# Nanobody variants against UPF0225 protein FPB0191_00948

The nanobody covers a mixed surface on its target, the gammaproteobacterial UPF0225 protein FPB0191_00948. Part of this surface is made of strands, where hydrophobic side chains lie among charged ones, and the rest comes from neighbouring helices and loops.

Target sequence: MKKNIDLCPCCSQQKYTECCQPYHLWQKNAPTAEKLMRSRYSAYALRNVEYLIKTWHPKTLPRKLAEEISEAKWIDLTIHKSWDSQEQNEAFVEFTARFRNTSGKAQKMHEISRFIKQGDHWFYVDGIIE

Starting nanobody sequence: EVQLVESGGGLVQPGGSLTLSCAASGFTFSDYLMAWYRQAPGKKRELVAYIALLGDKIYMKSVKGRFTISRDNAKNSVYLQMNSLRAEDTAVYYCAATHPPSILAYWGQGTLVTVSS

The predicted pose of the binder on its target:
């Protein structure tokens, strides 16, 4: 259940129902690595762990993701760029996200995330946090 | 206490080679992605290469073919072999460690590489 009726947590300036919700409800597959990244960010913000697990590549999925996932409250997302590697089924998305931990102070994380496409599905593989 | 300690930096001539090392302690090394970043004077810190848990090696375009990242989980160490060095490779090189579910990274203090005649 979302707290606010309107804007998608991914900061696309679209309503959740028209942005990430169709992906969270499995009505559509994310068509690009960037869209998958946005939908996964929204899943973190809404604590939709099932979506995170099922969009994480099986070879790199942490064994105890539900126990290891941060309790941070996510504030916003800024996507800086996305690009394909020379391998056509691999892509990267660079972003900054702001969050508050349980102590309440706002902080930033910056990540370059790697995604691969298998069939019609993009999966998160890993990422490097700065 | 987490520590990442880089070594192996120094002065080298263009076309030369250096091997950087990073010794890690205070965490389960095999659970972490290891990366090398660099920061040239007046520039932003940038990713050079990373090595994933299953051994995938990812390089920035300008170093691919010249640099090789590797890790030794038994020694809790990550390495960067730098060949065919150029002046533009001059930078402070940093070792970093990331655990994918985490939102924080660990950083070393850096080692200076100067490529100059």
């Amino acid at each position: 259940m979302k707290k606010n009726i309107d804007l998608c947590p991914c900061c696309s300036q679209q309503k959740y129902t028209e942005c990430c919700q169709p992906y969270h409800l499995w009505q559509k597959n994310a068509p690009t690595a960037e869209k998958l990244m946005r939908s996964r960010y929204s899943a973190y913000a809404l604590r939709n762990v099932e979506y995170l697990i099922k969009t994480w590549h099986p070879k790199t999925l942490p064994r105890k993701l539900a126990e290891e996932i941060s309790e941070a409250k996510w504030i916003d997302l800024t996507i800086h760029k996305s690009w394909d590697s020379q391998e056509q089924n691999e892509a990267f998305v660079e972003f900054t996200a702001r969050f508050r931990n349980t102590s309440g102070k706002a902080q930033k994380m910056h990540e370059i995330s790697r995604f691969i496409k298998q069939g019609d599905h993009w999966f998160y593989v890993d990422g490097i946090i700065e | 206490e987490v520590q990442l300690v880089e070594s192996g930096g120094g002065l080298v001539q263009p076309g030369g080679s250096l091997t950087l090392s990073c010794a890690a302690s205070g965490f389960t090394f095999s659970d972490y992605l290891m990366a090398w970043y660099r920061q040239a004077p007046g520039k932003k810190r940038e990713l050079v290469a990373y090595i994933a848990l299953l051994g995938d090696k990812i390089y920035m375009k300008s170093v691919k073919g010249r640099f090789t990242i590797s890790r030794d989980n038994a020694k809790n160490s990550v390495y960067l072999q730098m060949n065919s060095l150029r002046a533009e490779d001059t930078a402070v090189y940093y070792c970093a460690a990331t655990h994918p579910p985490s939102i924080l990274a660990y950083w070393g203090q850096g080692t200076l590489v100067t490529v100059s005649s």

All structures and effects on binding are computational judgments of a predicted interface, not measurements. Residues are numbered sequentially along each chain, without an antibody numbering scheme.

At the start, the binder's CDR1, CDR2 and framework lie mainly against the strands, around target Arg114, Asp126 and Ile128. Its CDR3 loop reaches toward target Trp56, Glu68 and Trp74. Each round makes a change to the working design, the best variant so far, and is compared with it.

## Round 1: S102R

Binder Ser102, in CDR3, only grazes target Ile129. With arginine in its place, the variant comes out ahead in the prediction and becomes the working design.

Arg102 lies against target Glu68. Nearby, binder Pro101 gains a backbone-to-backbone hydrogen bond with target Ser70 and leaves Pro62, while binder Thr98 and Pro100 pick up target Ile128 and Ile129, respectively. A long, positive side chain probably suits the acidic helix residue, although no salt bridge appears.

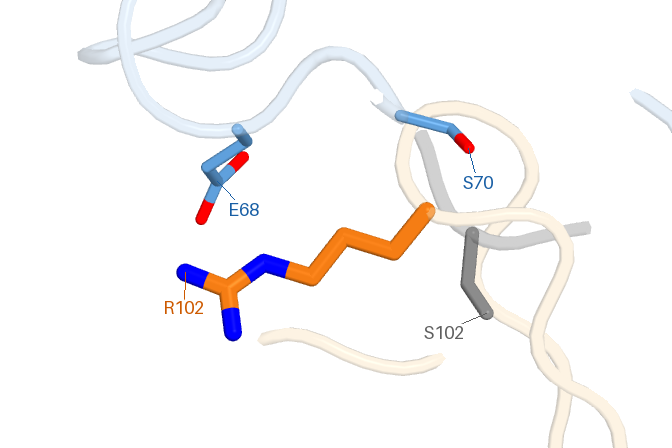
S102R beside target Glu68 and Ser70, with the old side chain in gray, the new one in orange and target residues in blue. The close-ups each come from a single predicted structure, whose polar contacts are dashed; the description keeps to bonds found in a majority of the models.

## Round 2: Y50V

In CDR2, binder Tyr50 hydrogen bonds to target Arg114 and Asp126 and rests against Asp126 and Ile128. Valine comes out far behind in the prediction, so tyrosine stays. The variant cannot be placed reliably on the target. Valine is short and has no hydroxyl, so it probably gives up both the hydrogen bonds and the ring's packing.

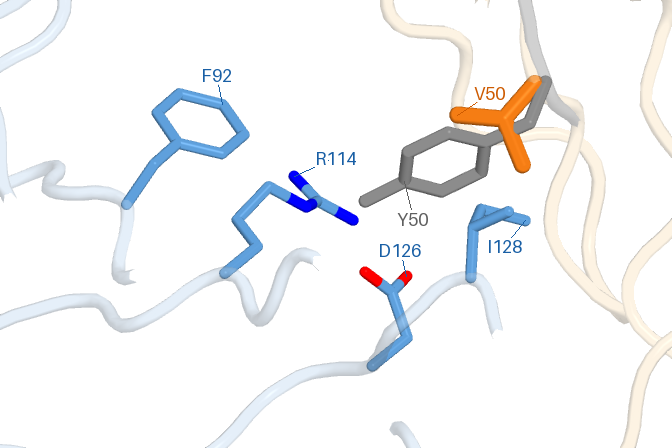
Y50V laid onto the working design's pose, near target Phe92, Arg114, Asp126 and Ile128.

## Round 3: I58Q

Binder Ile58, also in CDR2, sits against target Phe92 and Arg114. The prediction puts glutamine about level with it, and the change is not kept.

Gln58 makes no lasting target contact. Binder Tyr50 loses its hydrogen bonds, and binder Tyr37 leaves target Ile128. Meanwhile binder Leu54, His99 and Pro100 gain contact with target Thr60, Pro62 and Trp56, respectively, which may offset those losses.

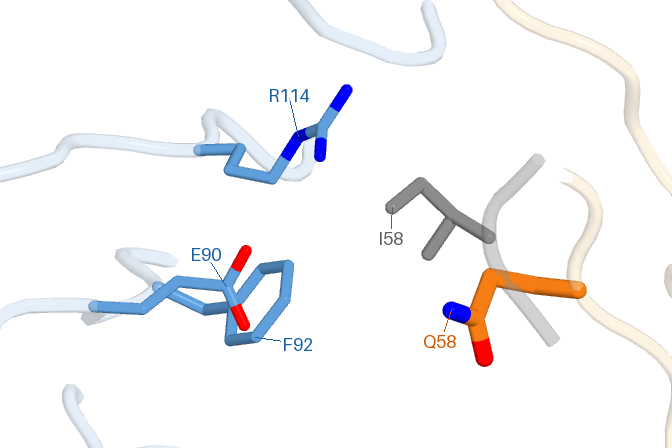
I58Q with target Glu90, Phe92 and Arg114.

## Round 4: P100Y

Tyrosine replaces binder Pro100, a CDR3 residue that lies against target Gly127 and Ile129. This variant comes out behind in the prediction and is set aside. Its position on the target is uncertain. Proline restricts the backbone and fits closely against the strand, and a larger, more mobile side chain may reproduce neither feature.

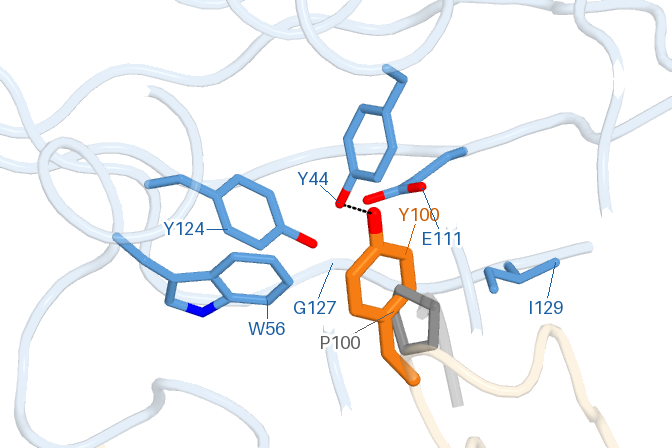
P100Y among target residues including Trp56, Tyr124, Gly127 and Ile129.

## Round 5: D56S

Binder Asp56, in CDR2, touches target Arg114 and forms a salt bridge with it. Changing it to serine leaves the design behind in the prediction, and aspartate is retained. No dependable arrangement of the complex emerges. Serine can hydrogen bond but carries no charge, so the likely cost is the lost pairing with arginine.

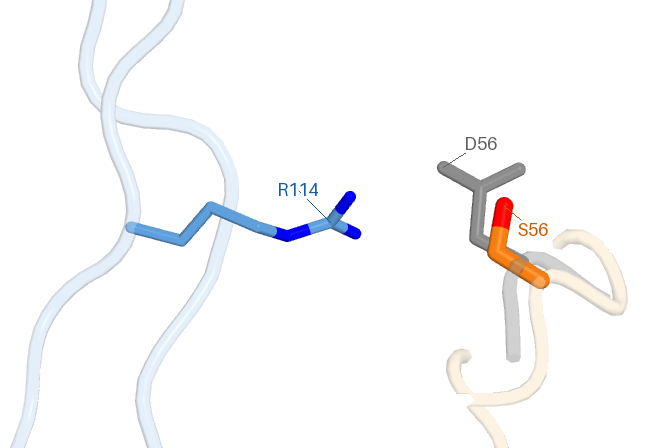
D56S beside target Arg114.

## Round 6: A35Y

Binder Ala35, in CDR1, makes only light contact with target Ile128. With tyrosine here, the design comes out far behind in the prediction, and the change is dropped. The modelled placement is too uncertain to read contacts from. A light contact need not mean spare room, and the ring probably crowds the target strand or neighbouring binder side chains.

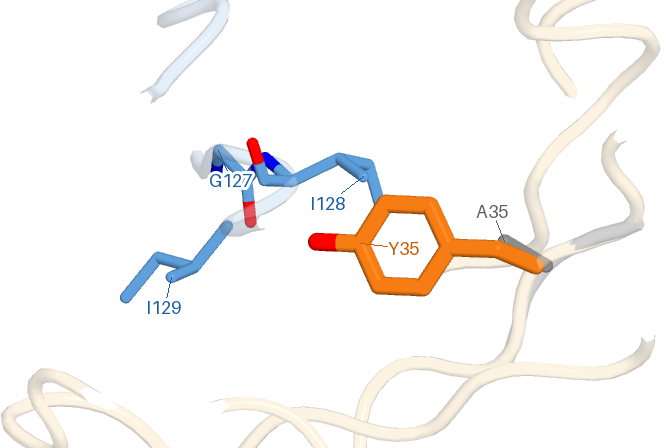
A35Y overlaid on the working design's pose, with target Gly127, Ile128 and Ile129.

## Round 7: T98F

Near the start of CDR3, binder Thr98 rests against target Ile128 and Ile129. Phenylalanine comes out behind in the prediction, so Thr98 remains. The variant has no well-defined binding position. Although those target residues are hydrophobic, the space beside them may suit a compact, branched side chain better than an aromatic ring.

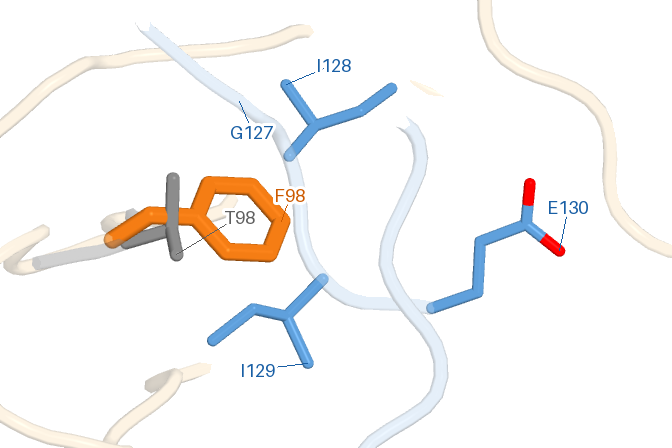
T98F alongside target Gly127, Ile128, Ile129 and Glu130.

## Round 8: Y50L

Leucine takes the place of binder Tyr50, the CDR2 residue that hydrogen bonds to target Arg114 and Asp126 and touches Ile128. In the prediction it falls far behind, and tyrosine is kept. The complex has no trustworthy geometry. Leucine offers more hydrophobic bulk than valine yet also fares poorly, suggesting that the position needs tyrosine's reach, flat ring or polar tip.

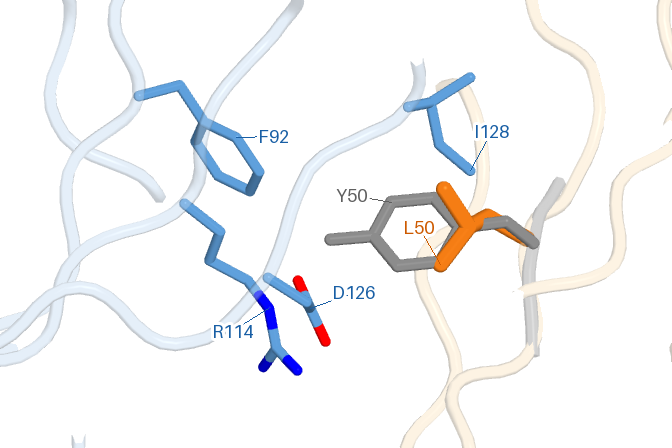
Y50L placed on the working design's pose, near target Phe92, Arg114, Desp126 and Ile128.

## Round 9: I103F

Binder Ile103, in CDR3, occupies a largely hydrophobic patch formed by target Ser70, Trp74, Phe99 and Met109. Phenylalanine comes out neither ahead nor behind in the prediction, and the working design keeps isoleucine.

Phe103 still touches target Trp74 and Met109 but trades Ser70 and Phe99 for Ile129. Binder Pro101 regains target Pro62 while losing Leu65 and the backbone hydrogen bond to Ser70. The patch seems to accept either hydrophobic shape, with some adjustment of the loop.

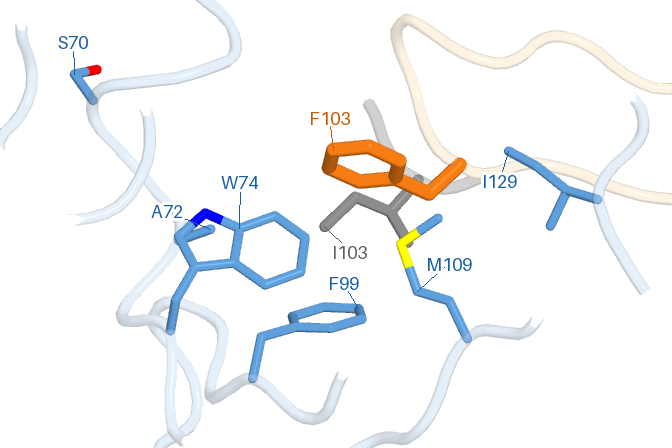
I103F among target residues including Ser70, Trp74, Phe99, Met109 and Ile129.

## Round 10: D56I

This change puts isoleucine at binder Asp56, the CDR2 salt-bridge partner of target Arg114. The variant lands far behind in the prediction and is discarded. Its contacts cannot be assigned with confidence. Isoleucine removes the charge as serine does, and the larger penalty may come from setting a bulky nonpolar group beside the arginine.

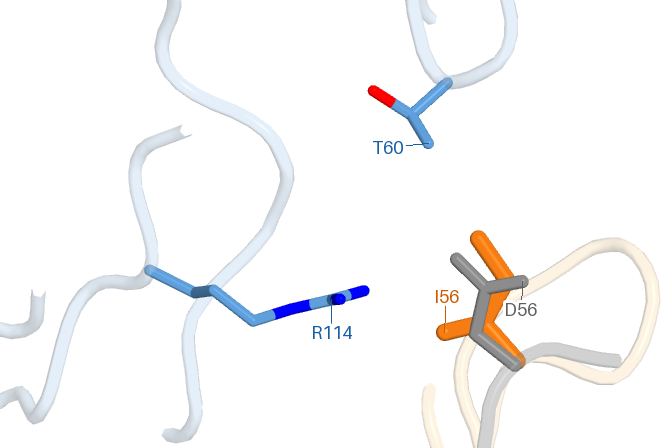
D56I superimposed on the working design's pose, with target Thr60 and Arg114.

## Round 11: P100A

Binder Pro100, which meets target Gly127 and Ile129 from CDR3, becomes alanine. The prediction places this variant far behind, so proline stays. No reliable binding mode is found. Since both a small and a large replacement lose ground, crowding alone is an unlikely explanation. Proline probably shapes the loop, and alanine may also lack contact surface that tyrosine partly supplies.

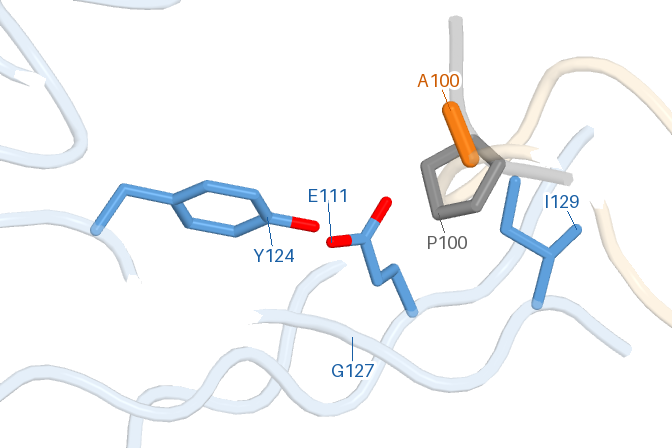
P100A laid onto the working design's pose, near target Glu111, Tyr124, Gly127 and Ile129.

## Round 12: Y50D

Aspartate replaces binder Tyr50 in CDR2, where the tyrosine reaches target Arg114, Asp126 and Ile128. It comes out far behind in the prediction and is not adopted. The binder's placement is unresolved. Aspartate is probably too short to stand in for the hydroxyl, and it may repel target Asp126. Neither a charged nor an aliphatic replacement matches tyrosine here.

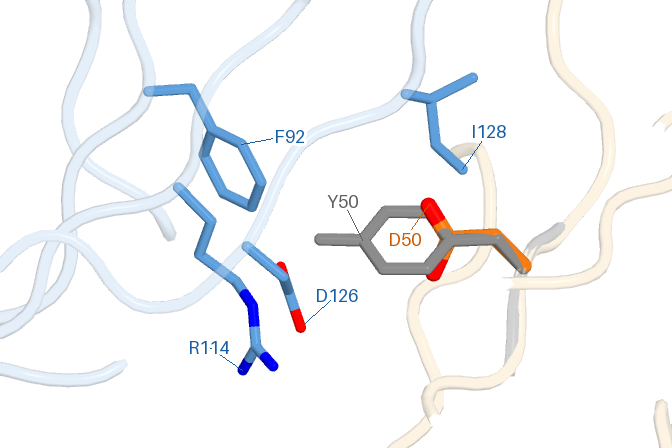
Y50D overlaid on the working design's pose, with target Phe92, Arg114, Asp126 and Ile128.

## Round 13: R102D

Binder Arg102, in CDR3, lies against target Glu68. Reversing its charge with aspartate puts the design far behind in the prediction, and arginine is retained. The modelled complex is too doubtful to show new contacts. Repulsion between the new carboxylate and target Glu68 is a plausible cause.

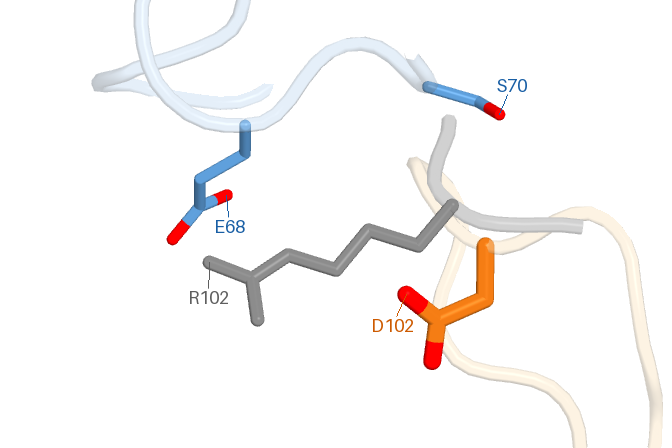
R102D beside target Glu68 and Ser70.

## Round 14: D56A

Alanine removes the carboxylate with which binder Asp56, in CDR2, pairs with target Arg114. The variant comes out behind in the prediction, leaving the working design unchanged. It settles into no convincing position. Like serine, alanine costs less than isoleucine, which fits one penalty for losing the charge and another for adding uncharged bulk.

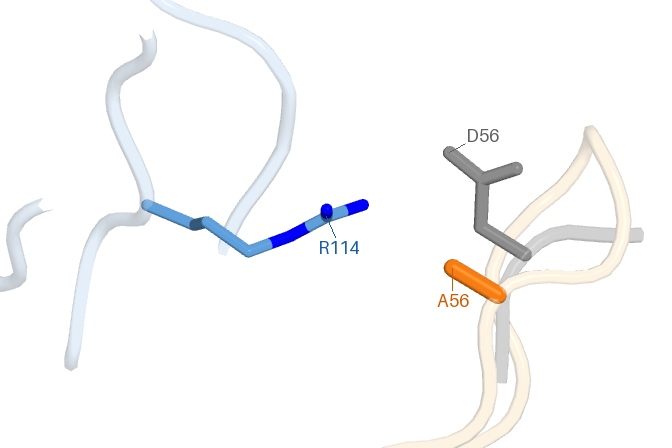
D56A next to target Arg114.

## Round 15: R102F

Phenylalanine is substituted for binder Arg102, the CDR3 residue resting on target Glu68. In the prediction this design comes out behind, and Arg102 stays. How it would sit on the target is unclear. Size alone does not seem to replace arginine, and the milder loss with a neutral ring than with aspartate suggests that charge matters here.

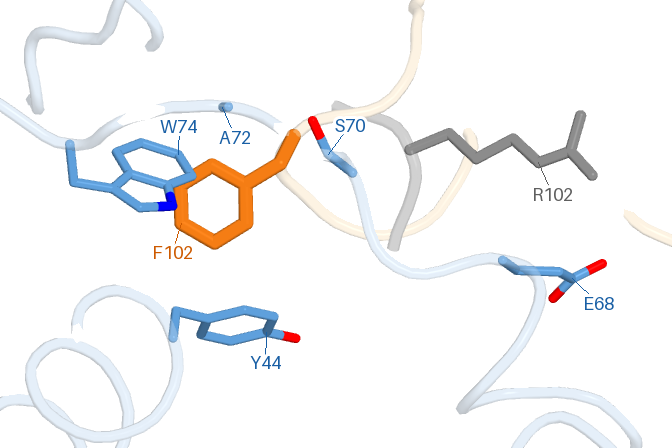
R102F placed on the working design's pose, among target Tyr44, Glu68, Ser70, Ala72 and Trp74.

## Round 16: H99R

Binder His99, in CDR3, hydrogen bonds to target Glu68. Arginine at this position comes out far ahead in the prediction, and the working design now carries S102R+H99R.

Arg99 forms a salt bridge with target Glu68, which binder Arg102 no longer touches. Binder Pro100 exchanges target Ile129 for Trp56 and Tyr124, binder Leu47 gains target Ile112, and binder Pro101 loses its backbone hydrogen bond to target Ser70. Histidine is mostly uncharged at neutral pH, so arginine's full charge and longer reach probably explain the gain, perhaps helped by the altered packing.

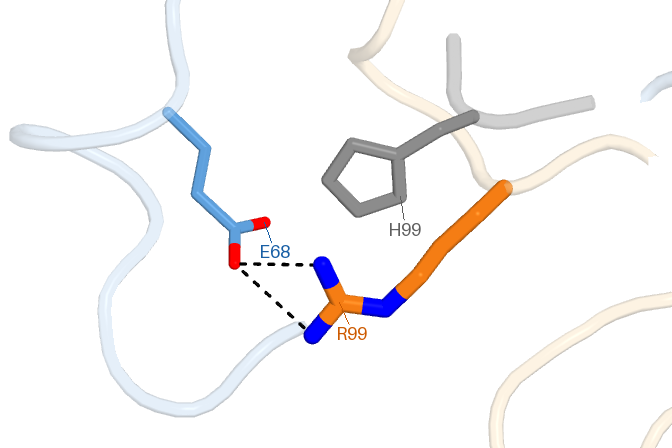
H99R with target Glu68.

## Round 17: L104T

Binder Leu104, in CDR3, has no consistent contact with the target. The threonine variant comes out ahead in the prediction, and the change is carried forward. Thr104 only brushes target Ile129, so the contacts do not explain the result. A smaller, more polar side chain may simply suit this part of the loop.

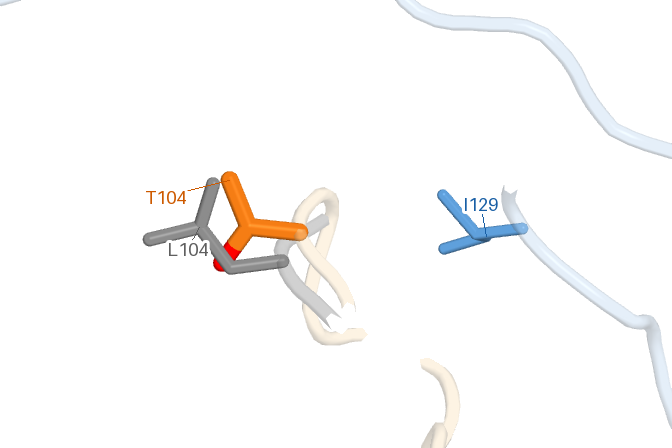
L104T near target Ile129.

## Round 18: D56Q

In the updated working design, binder Asp56 still forms its salt bridge from CDR2 to target Arg114. Glutamine comes out far behind in the prediction, so aspartate is kept. Gln56 makes only glancing contact with target Arg114, while binder Leu54 gains target Thr60. A longer, neutral amide apparently cannot replace the short, charged side chain, despite being polar.

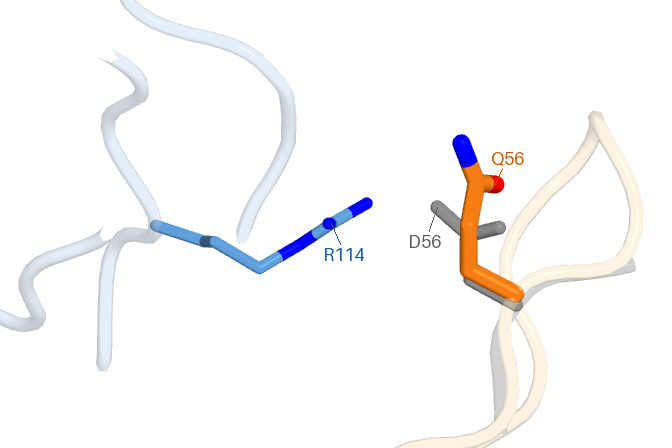
D56Q beside target Arg114.

## The resulting design

The best design overall is the one from round 17, S102R+H99R+L104T. It comes out far ahead of the start in the prediction, and its interface is modelled with moderate confidence.

Final nanobody sequence: EVQLVESGGGLVQPGGSLTLSCAASGFTFSDYLMAWYRQAPGKKRELVAYIALLGDKIYMKSVKGRFTISRDNAKNSVYLQMNSLRAEDTAVYYCAATRPPRITAYWGQGTLVTVSS

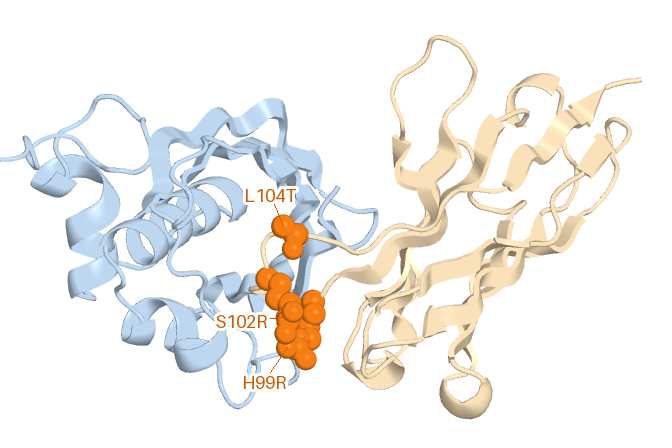
The whole final complex, with the target in pale blue, the binder in pale orange and the side chains changed by S102R+H99R+L104T as orange spheres.

## What this target wants from a binder

The predictions favor complementary charges. Target Glu68 is best served by arginine at binder position 99. Arginine is also the preferred residue among those tried at binder position 102, although those comparisons precede Arg99 taking over the contact. Target Arg114 calls for binder Asp56, where small neutral replacements are predicted to weaken binding and larger ones to weaken it greatly.

Over the strands, the predictions favor binder Tyr50, which combines a ring against target Ile128 with hydrogen bonds to Arg114 and Asp126. They also favor compact residues at binder positions 35 and 98, proline at 100, and threonine over leucine at 104. Binder position 103 accepts isoleucine or phenylalanine against target Trp74 and Met109, and binder position 58 tolerates glutamine. In the final model the binder's framework also meets target Glu130 through Tyr37, Trp107 and a salt bridge from Arg45, though no round tests these residues.

The changes to avoid in the binder, according to the predictions, are bulky aromatics at positions 35 and 98, shorter side chains at 50, loss of the charge at 56, replacement of Pro100, and an acidic residue at 102 near target Glu68.